# Side-chain preferences of a minibinder against a Crenobacter DUF4936 protein

A tryptophan on an accessible β-strand is the landmark of the site considered here, on a DUF4936 family protein from Crenobacter. The starting design, a 77-residue minibinder, pairs its fourth strand with that strand and lays a helix across the neighbouring sheet. Nothing is measured in a laboratory: both the structures and the effects on binding are computed.

The target sequence, possibly one domain of the protein, is: MISELLVQDSKASLYVYYRPPAPSAALAREVRALQTALAVQYGVRGQLLARRDAKGETWMEVYEGLADPRAFDTALAGALAEASLSARLGARHHEWFAPYPDSD

The starting binder sequence is: MFTIGGYEIDIEIRERPSKDDPGKIVYTATIAARRIATGKTTAMTGNREYDTREEAHDFGVWAAHPYVRQLEREAAQ

A model of the two together, with the target as the first chain:
């Protein structure tokens, strides 16, 4: 759910992180392909980051400056289902961010 | 506090009662970035509730990297 801070002040960014049960370069390429398709269709820049730490391998998708966060979240869920990615990525944790402007 | 690219980063962790369980304390992360060249600050505040300060801080540190990449891209425009 989008917080009241995100709704009122600026375009939201969506960060989604999860632990794929079977991470692989091929799976990462499928996620990147999905992000490219979303960029073409919605004009939303997607990024995919990965790190390995004491908890294992974790991936993070980043979607910046969303003009309509609710519509994008729905589109992302649909694209994941159409690509048969939902179960292969695992439990996805959504973090919505609202950047604040600079001040002196 | 730490530096990524042209920015000094501070991860601010806030505590508050959980929305779902008011007897439980949860943690949220704000990523504050100060541009070294100008001294101007901006921040990105997240809405996810974490069970521990360490979890919130760990996520904040990781998310700061793409956040700085975004800020540098915007500054170059």
């Amino acid at each position: 759910m989008i917080s009241e801070l995100l709704v009122q002040d600026s375009k939201a960014s969506l960060y989604v992180y999860y632990r794929p049960p079977a991470p692989s370069a091929a799976l990462a390429r499928e996620v990147r392909a999905l992000q490219t398709a979303l960029a073409v269709q919605y004009g939303v820049r997607g990024q995919l980051l990965a790190r390995r730490d004491a908890k294992g391998e974790t991936w993070m998708e980043v979607y910046e400056g969303l003009a309509d966060p609710r519509a994008f979240d729905t589109a992302l869920a649909g694209a994941l289902a159409e690509a048969s990615l939902s179960a292969r990525l695992g439990a996805r944790h959504h973090e919505w961010f609202a950047p604040y402007p600079d001040s002196d | 506090m730490f530096t990524i690219g042209g920015y000094e980063i501070d991860i601010e962790i806030r505590e508050r009662p959980s929305k779902d369980d008011p007897g439980k304390i949860v943690y949220t992360a704000t990523i504050a970035a100060r541009r070294i060249a100008t001294g101007k600050t901006t921040a990105m505040t997240g809405n996810r509730e974490y069970d521990t300060r360490e979890e919130a801080h760990d996520f904040g540190v990781w998310a700061a990297h793409p956040y700085v990449r975004q800020l540098e891209r915007e500054a170059a425009q």

Each candidate carries one change to the binder and is compared with the reference, the best design up to that point.

## The binder's strands and adjoining loop

The first change is T45→A, in the fourth strand. The threonine rests against target L5 and Y100, while its backbone hydrogen-bonds to that of target A98. The calculation suggests better binding, and the candidate becomes the reference. Alanine keeps the backbone bond but gives up both side-chain contacts. The contacts do not explain the gain, though a smaller residue may let the strands pair more comfortably.

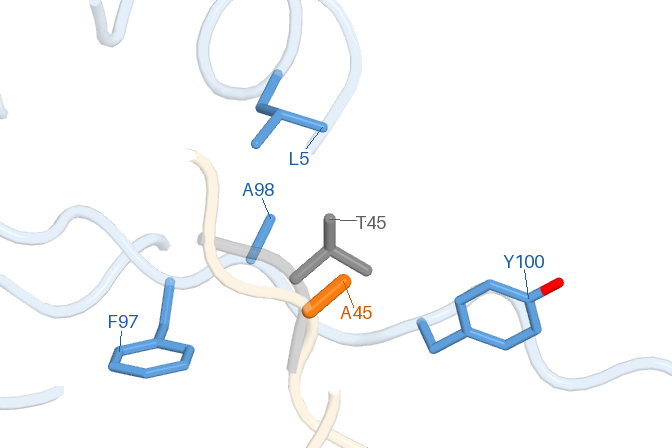
T45→A near target L5, F97, A98 and Y100, with the old side chain gray, the new one orange and target residues blue. In every panel, a dashed line is a polar contact in that particular model; the description keeps to bonds found in a majority of the models.

Next door, M44→A shortens a methionine that lies on target Y15 and F97. With the reference as the baseline, this lowers predicted affinity, so methionine stays. Alanine still meets F97 but no longer reaches Y15, which suggests that a long nonpolar chain is needed to span the two rings.

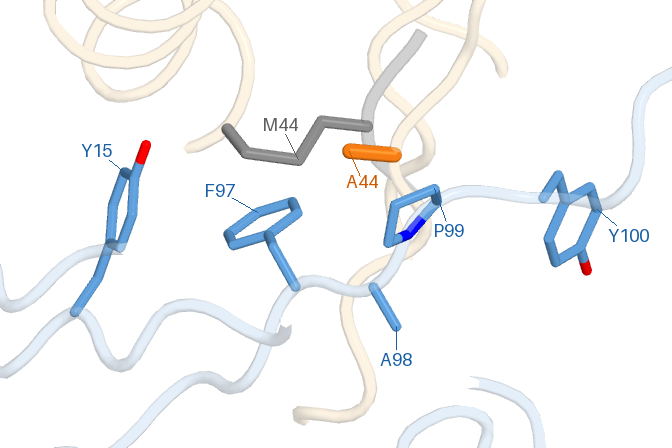
M44→A beside target Y15, F97, A98, P99 and Y100.

In the third strand, I31→V takes one carbon from an isoleucine touching target F97. All told, the variant is expected to bind more weakly and is set aside. Valine makes no lasting contact with the target, so the extra carbon probably supplies the reach to F97.

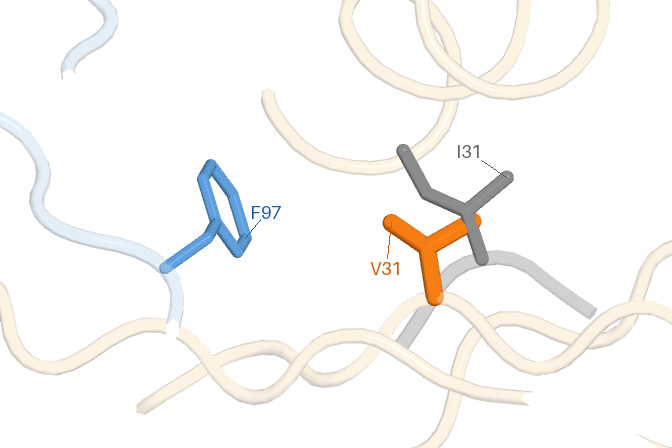
I31→V beside target F97.

G46→T adds a side chain in the fourth strand, where glycine only grazes target E95, W96 and F97. Predicted binding deteriorates sharply, and glycine is retained. The variant cannot be placed on the target with confidence. A branched side chain plausibly has no room where the chains run so close.

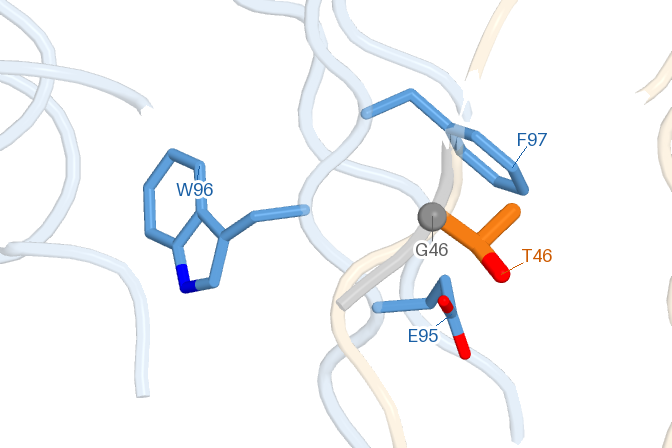
G46→T, overlaid on the earlier design's pose, near target E95, W96 and F97.

In the following loop, Y50→N replaces a tyrosine that hydrogen-bonds to target Y17 and E95. As modelled, this binder falls far short of the reference and is dropped. It too lacks a reliable bound position. Asparagine can form hydrogen bonds, but is probably too short to make those of the tyrosine.

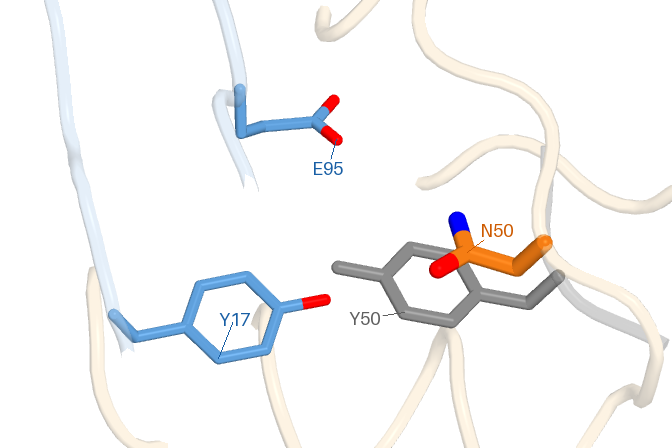
Y50→N with target Y17 and E95.

Back in the third strand, T30→I alters a threonine with no persistent target contact. Next to the reference, the variant is predicted to bind better, and the change is carried forward. Isoleucine settles against target Y100, and this added nonpolar contact with the ring is the likely benefit.

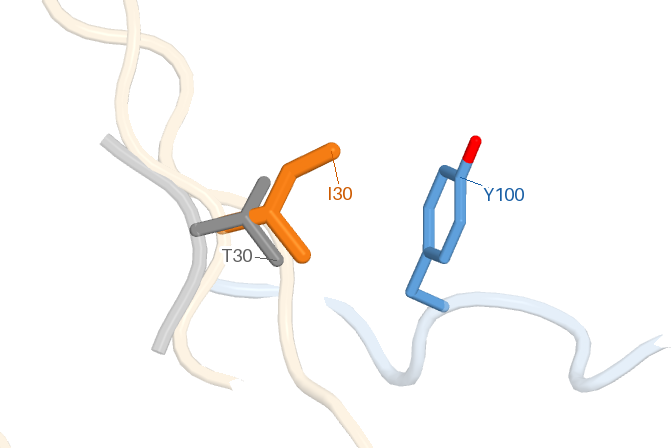
T30→I beside target Y100.

## The helix and loop over the target's sheet

Y67→L exchanges a helix tyrosine that only brushes target Y15. The calculation suggests much poorer binding, so tyrosine remains. Leucine makes equally little contact, but other binder residues shift: M44 leaves target Y15 for A98 and P99, and P66 loses target L49. The tyrosine may therefore act indirectly, holding its neighbours in position.

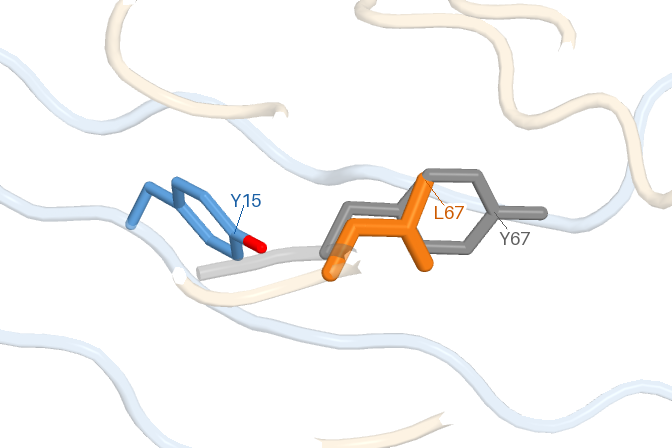
Y67→L near target Y15.

A63→L enlarges a helix alanine that sits against target Y15 and F97. Relative to the reference, it greatly lowers predicted affinity and is not kept. No dependable complex emerges. The alanine probably fills the available space already, so leucine would push the helix off the sheet.

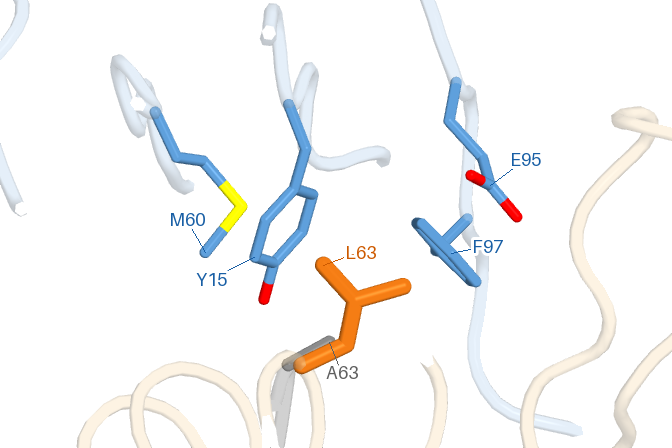
A63→L among target Y15, M60, E95 and F97.

Further along the helix, Q70→A trims a glutamine lying against target E64. Overall, the variant is computed to bind more weakly, and the reference stands. Alanine still touches E64, so the contacts give no clear reason, although a longer polar side chain may be a better neighbour for the acid.

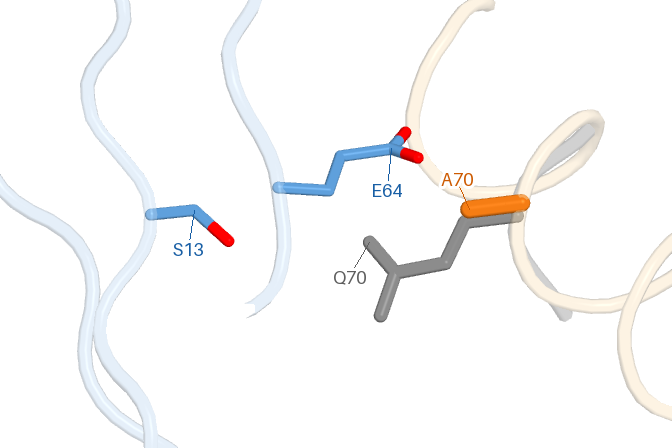
Q70→A near target S13 and E64.

In the loop, N47→S alters an asparagine that rests on target W96 and hydrogen-bonds to its backbone through both main chain and side chain. Its main chain also bonds to target E95. Binding is predicted to deteriorate, so asparagine stays. Serine preserves all these interactions, leaving the loss unexplained, unless the shorter side chain makes them less well.

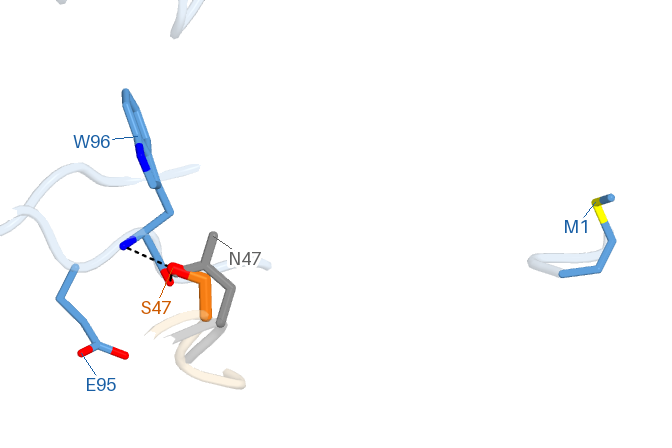
N47→S near target M1, E95 and W96.

F59→M replaces a helix phenylalanine nestled among target Y15, Y17, M60, E95 and F97. In the prediction, this binder outperforms the reference and takes its place. Of those partners methionine keeps only Y17, while binder N47 loses its bond to target E95 and binder R48 its bond to target H93. These losses cannot account for a gain, but a flexible chain may fit a crowded spot more easily than a rigid ring.

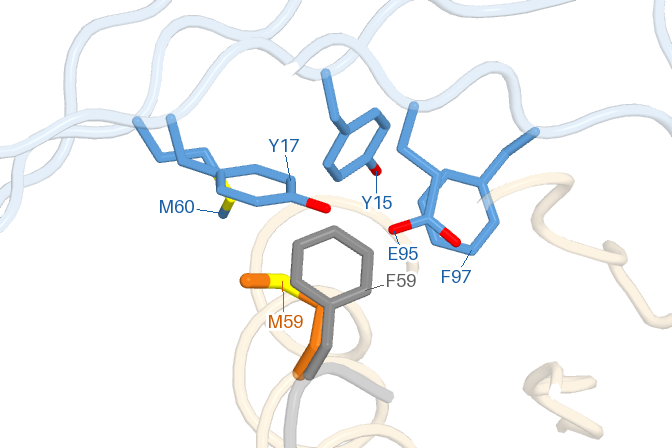
F59→M among target Y15, Y17, M60, E95 and F97.

R73→D reverses a charge late in the helix. The arginine forms a salt bridge with target E64 while lying against the like-charged target R45. Compared with the reference, the variant is expected to bind worse and is discarded. Aspartate pairs with R45 but sits near E64, exchanging one repulsion for another, and binder R48 loses its packing on target H93. The longer arginine seems to suit this mixed patch better.

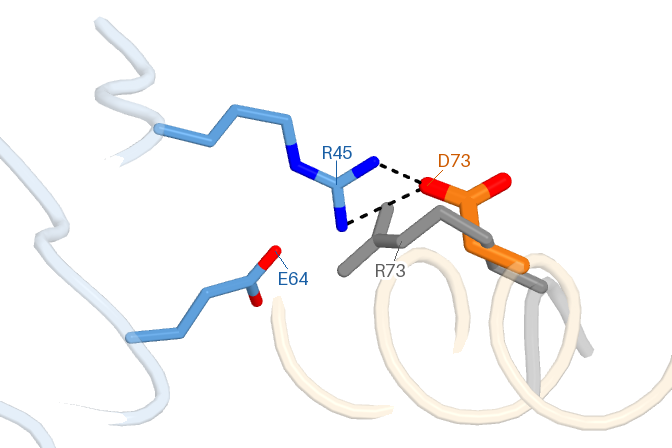
R73→D with target R45 and E64.

W62→F reduces the ring of a helix tryptophan that covers target L49, A50, R51, T58, W59 and M60. The calculation suggests essentially unchanged binding, and the reference keeps tryptophan. Phenylalanine holds all these partners except W59. Elsewhere, binder D58 comes near the like-charged target D53, and binder R73 stops packing on target R45. A single aromatic ring apparently covers enough of this patch.

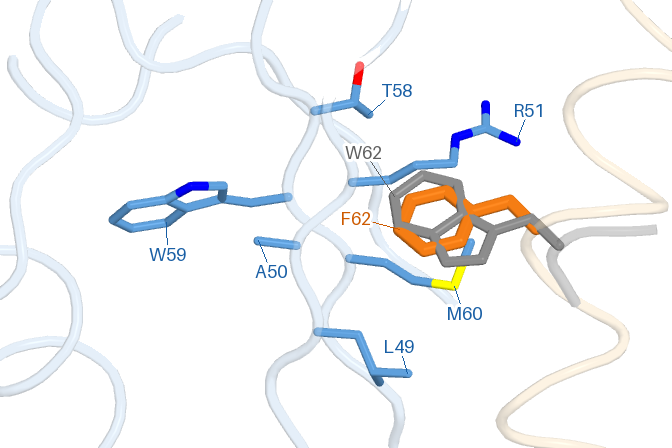
W62→F against target L49, A50, R51, T58, W59 and M60.

## Along the target strand from W96 to Y100

N47→L puts a nonpolar side chain in place of the asparagine that rests on target W96 and bonds to its backbone. Against the reference, this lowers predicted affinity steeply, and the change is rejected. Leucine keeps the main-chain pairing and touches target L5, L6 and W96, but cannot make the side-chain hydrogen bond. Binder R48 loses its packing on target Y17 and H93 and trades a backbone bond to E95 for a salt bridge, while binder M59 gains target E95 and F97. The new contacts apparently do not repay the lost bond and the rearrangement.

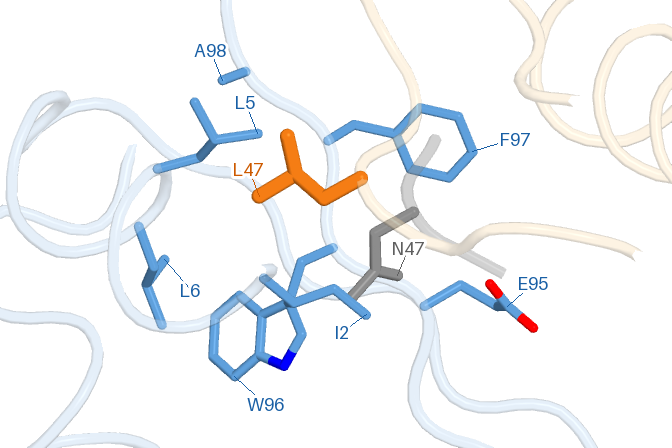
N47→L near target I2, L5, L6, E95, W96, F97 and A98.

In the fourth strand, A43→S adds a hydroxyl to an alanine that pairs with the backbone of target Y100 and touches that residue. On balance, the variant is predicted to bind more weakly, so alanine remains. Serine has the same contacts, which leaves the cause uncertain. Its hydroxyl may be partly buried without a partner.

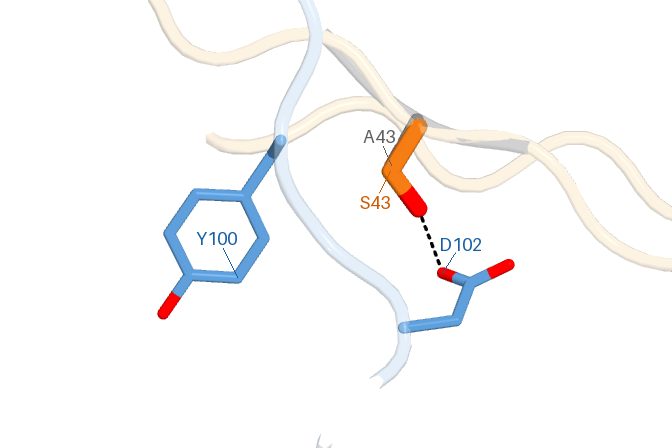
A43→S near target Y100 and D102.

N47→D gives a negative charge to the loop residue that lies on target W96 and bonds to its backbone. Modelled binding improves, and the change is adopted. Aspartate keeps every interaction with W96, although binder R48 loses its backbone bond to target E95 and binder Y50 its bond to target Y17. No new contact explains the gain, but a carboxylate may accept the backbone hydrogen bond more strongly. That reading fits the other variants: aspartate retains asparagine's shape, whereas serine is shorter and leucine has no polar group.

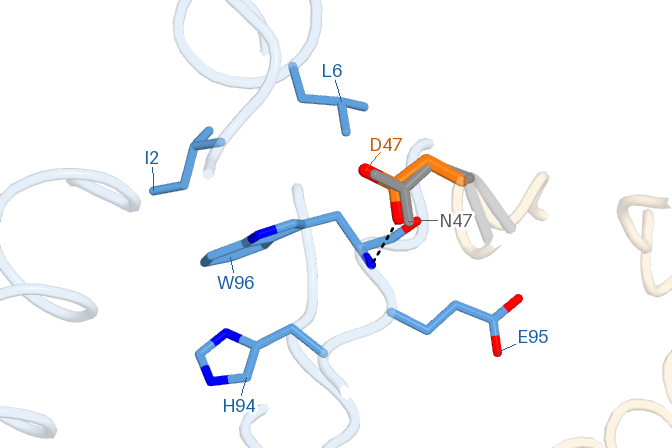
N47→D near target I2, L6, H94, E95 and W96.

## What the target asks of a binder

The best design combines T45→A, T30→I, F59→M and N47→D. It is predicted to bind far better than the starting design, with a confidently modelled interface.

Its sequence is: MFTIGGYEIDIEIRERPSKDDPGKIVYTAIIAARRIATGKTTAMAGDREYDTREEAHDMGVWAAHPYVRQLEREAAQ

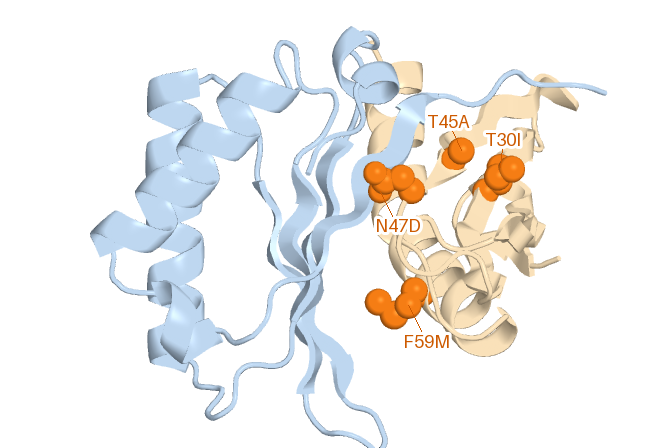
The final complex, with the target pale blue, the binder pale orange and side chains that differ from the start as orange spheres.

The predictions favor an interface built on backbone pairing, with binder positions 43, 45 and 47 meeting target Y100, A98 and W96. Along this stretch they favor alanine at 43 and 45, glycine at 46, and a compact hydrogen-bond acceptor at 47, preferably aspartate. Binder I30, I31 and M44 supply nonpolar side chains long enough to reach the target's Y100, F97 and Y15 rings, and binder Y50 provides a hydrogen bond to target E95.

On the binder's helix, the predictions favor methionine over phenylalanine at 59, either tryptophan or phenylalanine at 62, a small residue at 63 and tyrosine at 67, with glutamine at 70 and arginine at 73 facing target E64. Above all, they argue against added bulk at binder positions 46 and 63, leucine at 47, and smaller replacements for the tyrosines at 50 and 67.